Target, a muconolactone isomerase domain-containing protein from Dictyobacter (possibly one domain of it): MKWMIDITFKEGSQAELGQLVQQERQHVAEGKAQGLIDGLYISAPDVARPQVWIIVNGDTEEQVRQYLSTFPMFPYMTPTIIKLV

Starting antibody Fv, heavy-chain and light-chain variable domains: VH: DVQLQESGPSLVKPSQTLSLTCSVTGDSVTSNDWSWIRKFPGNRLEYMGYVDSSGSAGYNPSLKSRISITRDTSKNQYYLDLNSVTTEDTATYYCANLLFGYWGQGTLVTVSA VL: DIVLTQSPATLSVTPGNSVSLSCRASQSIYIHLHWYQQKSHESPRLLIKAASIRSSGIPSRFSGSGSGTDFTLSINSVETEDFGMYFCQQLVDELATFGGGTKLEIK

The two are predicted to dock like this:
């Protein structure tokens, strides 16, 4: 079952996100290799508010939320989880 | 530069409601999650709860029946109300943003007859 | 409902020596473990975030490691200003919890 995760980041987190970028990239690469992440899309660098869209595989919203909580940047995320067909 | 400042009574009688205010400067109370933490005599810290950017609150289950955390966006403040206090509620109370490590100076509240 | 257990409760050290403080979580918290220092009459000071990242302005003698359930704060060559309380704190989801603390004192 697939889920769209619509992510924005909390105001003022740019420095913290920068410190976590390499760990986040490694976590995403691992998730793609394991078939947990189907796709990841990032807003263009010139937009006013950065946003990320992730498509993940999971059986329940709770399982998907738990997986999201393992992401290095998770404390700075404001996620919206949407079930797909 | 973000600053937090607690204010309220330093002495509260048992069975009354403890009410504290946190004034936030340098950031909007609607921009982040804002928390209350207390430190008991003996240096134990207890997380009490938060109010999020939408105005929704979450509470430590041990306090859930007696705690309320609210905010006033026009004053850029958020509040703690703790009902039915006892002497075991004597502590230093901090307002904080745990995500960025911002803490107020703390205010000692003594619950005594 | 995540319990953090810190050990030892008290750690006596001669300045110049190195120490390690332990924090164990009752369930996996991945890397979402933070370390605070609190001296008498001061507010808590964030030392380490996300298990291993020093907060701005924190001396390099402080370092953190671990993930999952077992975490360590290391202080190389303890200085006299380092004595005080040390707390670990988790924030995986909405509600944080704190460990019971380790008191670092002069031997």
């Amino acid at each position: 079952m697939k889920w769209m995760i619509d992510i924005t980041f909390k105001e003022g987190s740019q420095a913290e996100l920068g410190q976590l970028v390499q760990q986040e990239r490694q976590h995403v690469a691992e998730g793609k290799a394991q078939g947990l992440i189907d796709g990841l899309y990032i807003s263009a660098p010139d937009v006013a508010r950065p946003q990320v869209w992730i498509i993940v595989n999971g059986d329940t919203e709770e399982q998907v939320r738990q997986y999201l909580s393992t992401f290095p940047m998770f404390p700075y995320m404001t996620p919206t989880i949407i079930k797909l067909v | 530069d973000v600053q937090l400042q607690e204010s309220g009574p330093s002495l509260v009688k048992p069975s009354q409601t403890l009410s504290l205010t946190c004034s936030v400067t340098g950031d909007s109370v609607t921009s982040n999650d804002w928390s209350w933490i207390r430190k008991f005599p003996g240096n134990r810290l207890e997380y009490m709860g938060y109010v999020d950017s939408s105005g929704s609150a979450g509470y430590n289950p041990s306090l859930k029946s007696r705690i309320s955390i609210t905010r006033d966006t026009s004053k850029n403040q958020y509040y703690l109300d703790l009902n039915s206090v006892t002497t075991e509620d004597t502590a230093t109370y901090y307002c904080a943003n745990l995500l960025f490590g911002y803490w107020g100076q703390g205010t000692l509240v003594t619950v005594s007859a | 409902d995540i319990v953090l257990t810190q050990s030892p409760a008290t750690l006596s050290v001669t300045p110049g020596n190195s120490v390690s403080l332990s924090c164990r979580a009752s369930q996996s918290i991945y890397i979402h473990l933070h370390w605070y220092q609190q001296k008498s009459h001061e507010s808590p000071r964030l030392l380490i975030k996300a298990a291993s990242i020093r907060s701005s302005g924190i001396p390099s003698r402080f370092s953190g490691s671990g993930s999952g359930t077992d975490f360590t704060l290391s202080i190389n060559s303890v200085e006299t200003e380092d004595f005080g309380m040390y707390f670990c704190q988790q924030l995986v989801d909405e509600l944080a919890t704190f460990g019971g603390g380790t008191k670092l004192e002069i031997k």

The site combines helical and loop residues of the target. On one side, heavy-chain D33 forms a salt bridge with target K10, while in CDR-H3, L99 rests against target P75 and Y76, and F100 lies across target G12, S13, E16 and Y76.

On the other side, light-chain Y30, I31 and H32 of CDR-L1 gather around target P72. Y30 also hydrogen-bonds to target H27, and H32 to the backbone of target S69 and F71. Light-chain K49, a framework residue, pairs with target E16 and hydrogen-bonds to target Q19, and light-chain I53 of CDR-L2 touches target Q19 and L20.

Residues are numbered sequentially along each chain, not by an antibody numbering scheme. Every structure and outcome here is a computed prediction, with no laboratory measurement behind it. Each mutant is built on and compared with the working design, the best one up to that point.

## Heavy-chain N32Y

Heavy-chain N32Y, in CDR-H1, is expected to reduce affinity sharply. The asparagine only grazes target K10 and E11, and with tyrosine the model cannot place the antibody reliably. A large ring may not fit so close to this target loop and to the salt bridge made by heavy-chain D33. The starting Fv remains the working design.

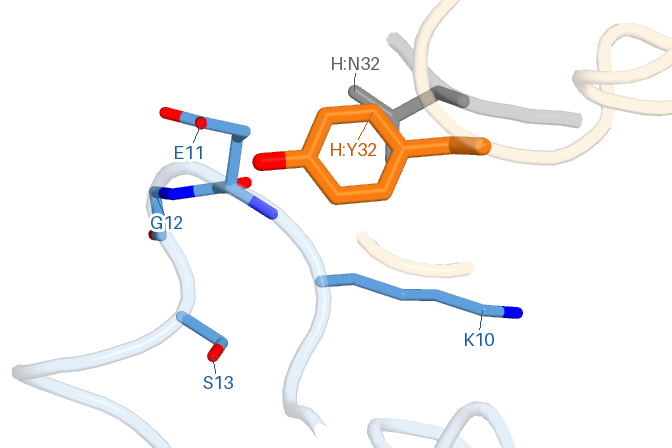
Heavy-chain N32Y overlaid on the earlier pose near target K10, E11, G12 and S13, with the old side chain gray, the new one orange and target residues blue. Only one of the repeated predictions is pictured each time, with dashes for its possible hydrogen bonds; the description keeps to bonds found in a majority of the models.

## Heavy-chain F100L

With heavy-chain F100L, computed binding goes down steeply. Phenylalanine spreads its flat ring over target G12, S13, E16 and Y76, whereas the leucine mutant has no dependable pose. Leucine is also hydrophobic, but it is smaller and branched, and probably cannot cover the same surface. F100 stays.

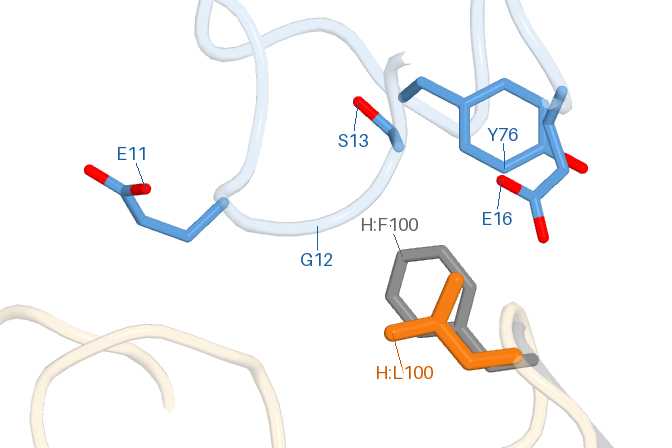
Heavy-chain F100L beside target G12, S13, E16 and Y76.

## Heavy-chain L99F

Heavy-chain L99F ranks far lower than the working design. Leucine sits against the rings of target P75 and Y76, and once it becomes phenylalanine the binding mode is uncertain. The space here may suit a flexible aliphatic side chain better than a broad, rigid ring. Leucine is retained.

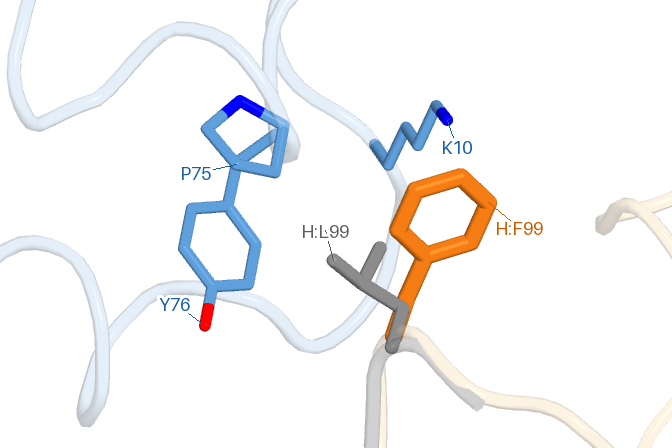
Heavy-chain L99F overlaid on the earlier pose, with target K10, P75 and Y76.

## Light-chain L91I

The predicted effect of light-chain L91I, in CDR-L3, is positive. Leucine makes no consistent contact with the target, but isoleucine reaches target P75. The two are isomers, so shape is the likely explanation: branching closer to the backbone may put nonpolar surface where the proline ring can meet it. Light-chain Y30 loses its hydrogen bond to target H27, yet the mutant comes out ahead and becomes the working design.

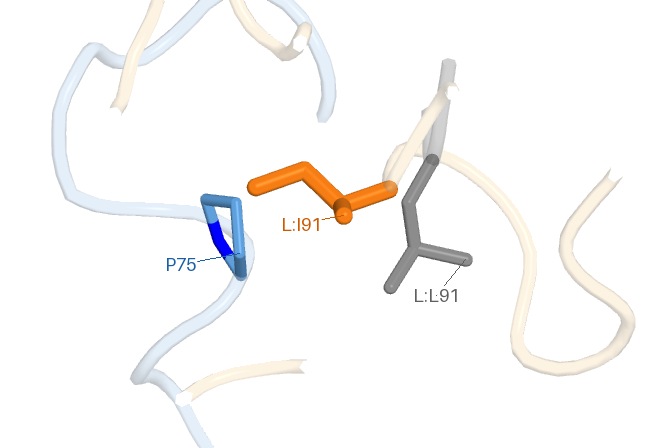
Light-chain L91I next to target P75.

## Light-chain D93S and E94K

Together, light-chain D93S and E94K are expected to enhance affinity. Neither CDR-L3 position holds a steady contact with the target before or after, so contacts do not explain the gain. The pair removes two negative charges and adds a positive one, which might suit a site containing target E11 and E16, or might alter the loop's conformation. Neither mutation can be credited alone, and both join the working design.

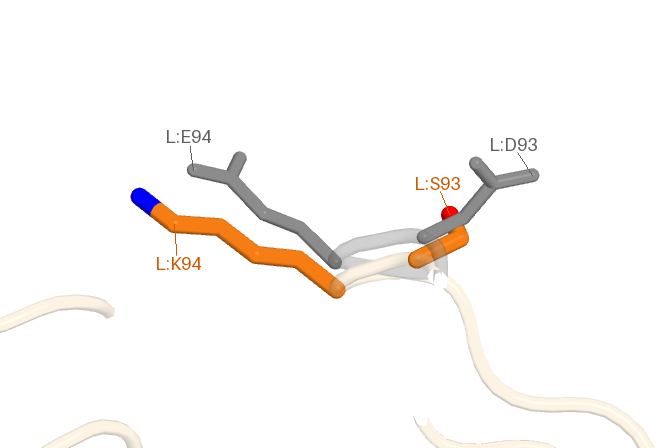
Light-chain D93S and E94K, with no target residue near enough to be drawn.

## Heavy-chain L99S

For heavy-chain L99S, computed binding goes down. Serine hydrogen-bonds to target K10 and to the backbone of target P75, and it still touches target Y76, to which its own backbone now makes a hydrogen bond. Heavy-chain N32 and F100 also settle against target K10.

What disappears is leucine's nonpolar contact with target P75. Polar groups must give up bonds to water when they are buried, so the new hydrogen bonds may not repay that loss. With the phenylalanine result, this suggests that the position prefers a medium-sized aliphatic residue, and L99 is kept.

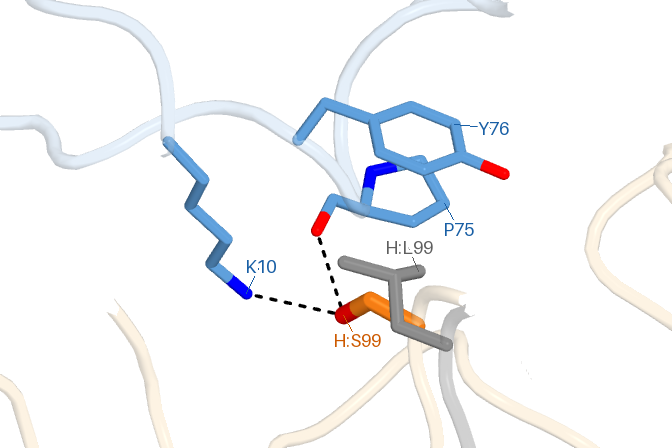
Heavy-chain L99S among target K10, P75 and Y76.

## Heavy-chain N32M

Heavy-chain N32M ranks lower. Asparagine brushes target K10 and E11, while methionine brushes only E11. A longer, nonpolar side chain apparently finds little to gain beside these charged residues. Both replacements tried here are larger and less polar than asparagine, which stays in place.

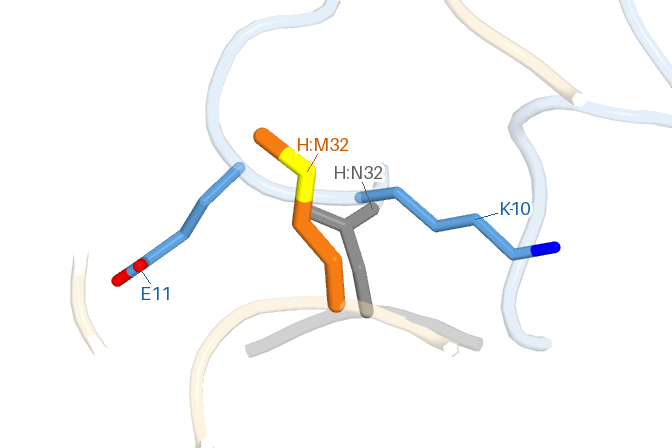
Heavy-chain N32M near target K10 and E11.

## Light-chain Y30H

Light-chain Y30H leaves predicted affinity essentially unchanged. In the working design, tyrosine lies against target T70, F71 and P72, and the smaller histidine ring keeps only the T70 contact. The rest of the tyrosine's footprint therefore seems to add little. With nothing gained, the working design keeps Y30.

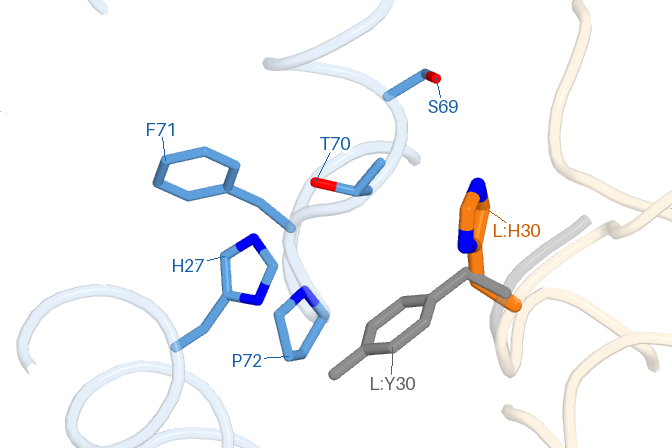
Light-chain Y30H with target H27, S69, T70, F71 and P72.

## Light-chain H32F and I91V

The predicted effect of combining light-chain H32F and I91V is strongly negative. Beforehand, H32 hydrogen-bonds to the backbone of target S69 and F71 and touches target P72 and P75, and I91 also meets P75. The mutant yields no trustworthy pose.

Phenylalanine lacks the ring nitrogens needed for those hydrogen bonds, and valine is a carbon short of isoleucine. Either change could loosen the hold on this stretch of the target, but their effects cannot be separated. Neither is adopted.

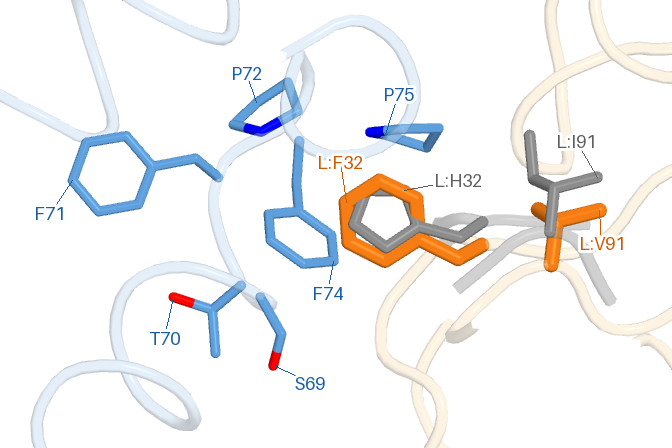
Light-chain H32F and I91V overlaid on the earlier pose, with target S69, F71, P72 and P75.

## Light-chain Y30F

Light-chain Y30F ranks about level with the working design. Phenylalanine keeps the contacts with target T70 and P72 but not F71, and elsewhere heavy-chain S31 comes to touch target E11. The tyrosine hydroxyl appears dispensable in this background, and any of the rings tried so far seems to serve. Y30 again remains.

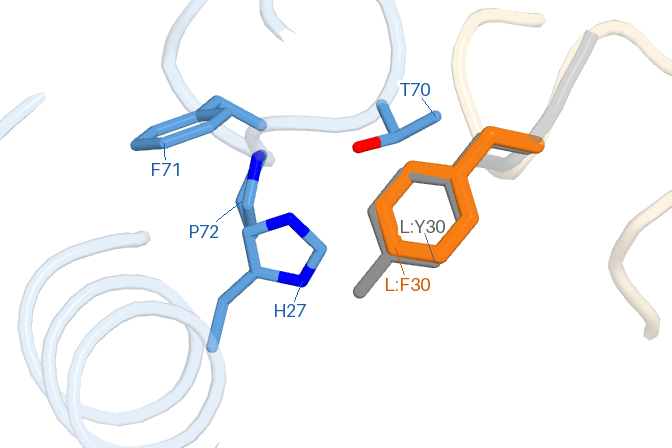
Light-chain Y30F with target H27, T70, F71 and P72.

## Heavy-chain L99F and light-chain K49N

Pairing heavy-chain L99F with light-chain K49N is expected to reduce affinity greatly. L99 normally rests on target P75 and Y76, while K49 makes a salt bridge with target E16 and a hydrogen bond to target Q19. The model finds no convincing arrangement for the mutant.

Asparagine is shorter than lysine and uncharged, so it cannot reproduce the salt bridge. However, L99F alone already ranks far lower in the starting background, so this mutant says little about the cost of K49N itself. Both are set aside.

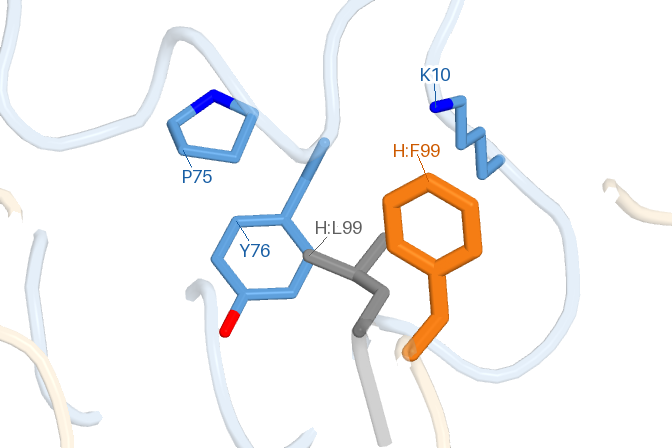
Heavy-chain L99F overlaid on the earlier pose beside target K10, P75 and Y76.

## Light-chain V92L

With light-chain V92L, computed binding goes up. Valine in this CDR-L3 position only skims target S69 and F74, whereas the longer leucine sits properly against the F74 ring. Heavy-chain S31 also gains a contact with target E11, but that contact accompanies light-chain Y30F without any benefit. The added hydrophobic contact is thus the more plausible cause, and L92 enters the working design.

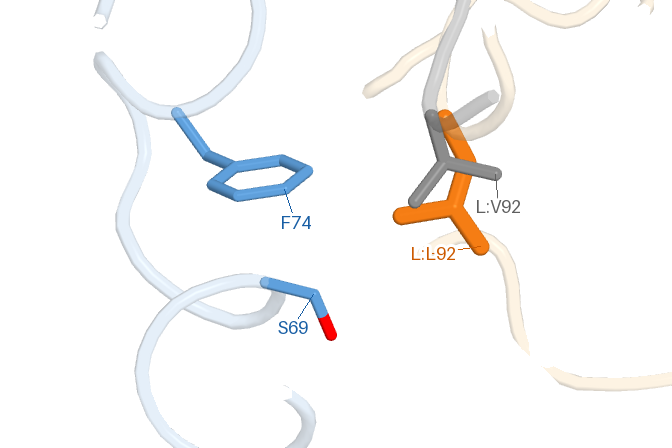
Light-chain V92L beside target S69 and F74.

## Heavy-chain F100W and light-chain I31V

The mutant carrying heavy-chain F100W and light-chain I31V ranks much lower. Locally, little seems to change: tryptophan still covers target G12, S13, E16 and Y76, and valine still touches target P72.

The losses lie elsewhere. The salt bridge from heavy-chain D33 to target K10 breaks, heavy-chain S31 leaves target E11, and light-chain L92 leaves target F74. A bulkier ring, a shorter side chain or both may alter how the Fv is seated, which shows why a mutation must be judged across the whole interface. The working design is unchanged.

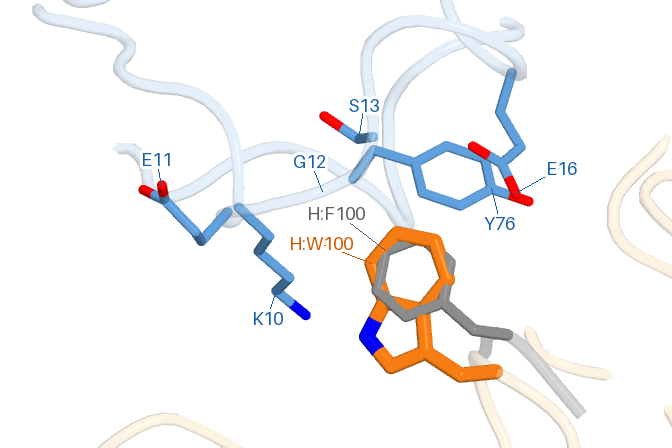
Heavy-chain F100W with target K10, G12, S13, E16 and Y76.

## Light-chain I31R and I53W

Light-chain I31R and I53W together have a large negative predicted effect. The isoleucines give compact nonpolar contacts, I31 with target P72 and I53 with target Q19 and L20, and without them the pose is unresolved. Arginine may bring an unpartnered charge to the proline, and tryptophan may crowd the helix, though this pair cannot show which matters. Both isoleucines stay.

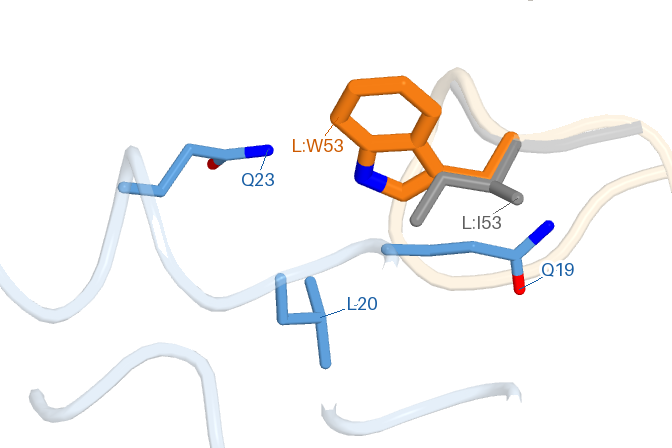
Light-chain I53W overlaid on the earlier pose, with target Q19, L20 and Q23.

## Light-chain Y30E

Computed binding falls a long way with light-chain Y30E. In the current working design, tyrosine hydrogen-bonds to target Q66 and lies against target S69 and T70. Glutamate makes no lasting contact, the pose shifts, and heavy-chain S31 loses touch with target E11. Since histidine and phenylalanine are tolerated in an earlier background, the likely problem is the missing ring, the added negative charge or both. The mutation is not kept.

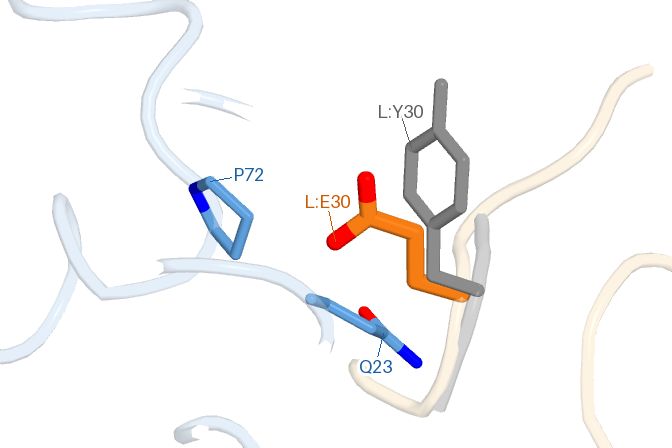
Light-chain Y30E near target Q23 and P72, with the old binder overlaid on the new pose.

## The resulting design

The best design overall is the working design reached with light-chain V92L: VH: DVQLQESGPSLVKPSQTLSLTCSVTGDSVTSNDWSWIRKFPGNRLEYMGYVDSSGSAGYNPSLKSRISITRDTSKNQYYLDLNSVTTEDTATYYCANLLFGYWGQGTLVTVSA VL: DIVLTQSPATLSVTPGNSVSLSCRASQSIYIHLHWYQQKSHESPRLLIKAASIRSSGIPSRFSGSGSGTDFTLSINSVETEDFGMYFCQQILSKLATFGGGTKLEIK

It carries light-chain L91I, V92L, D93S and E94K, all in CDR-L3. It ranks far higher than the starting Fv, and its interface is predicted with confidence.

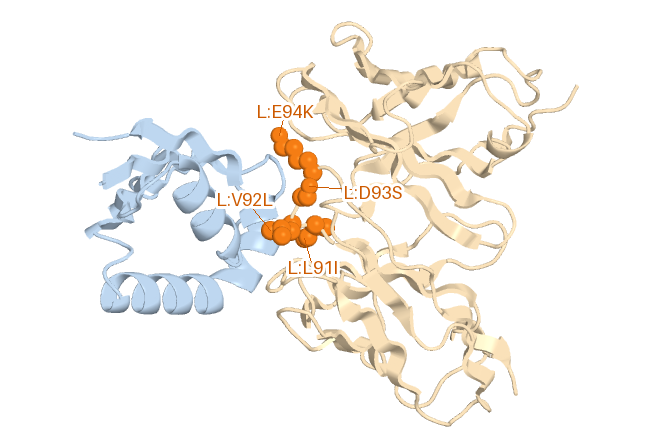
The whole final complex, with the target pale blue, the binder pale orange and the side chains that differ from the start shown as orange spheres.

## What this target wants

The predictions favor well-fitted aliphatic side chains around target F74, P75 and Y76: leucine at heavy-chain 99, isoleucine at light-chain 91 and leucine at light-chain 92. They favor phenylalanine at heavy-chain 100, spanning target G12, S13, E16 and Y76, and a ring at light-chain 30, where tyrosine, phenylalanine and histidine fare alike. Serine and lysine at light-chain 93 and 94 are preferred, as a pair, to the original acidic residues.

The modelled polar anchors are heavy-chain D33 with target K10, light-chain K49 with target E16 and Q19, and light-chain H32 with the backbone of target S69 and F71. Light-chain I31 and I53 add compact nonpolar contacts with target P72 and L20, respectively. None of these is changed on its own, so the case for keeping them is less direct.

The predictions argue against larger, less polar residues at heavy-chain 32, phenylalanine or serine at heavy-chain 99, leucine at heavy-chain 100 and glutamate at light-chain 30. They favor keeping the existing contacts and making modest changes of shape that bring CDR-L3 against the target's nonpolar rings.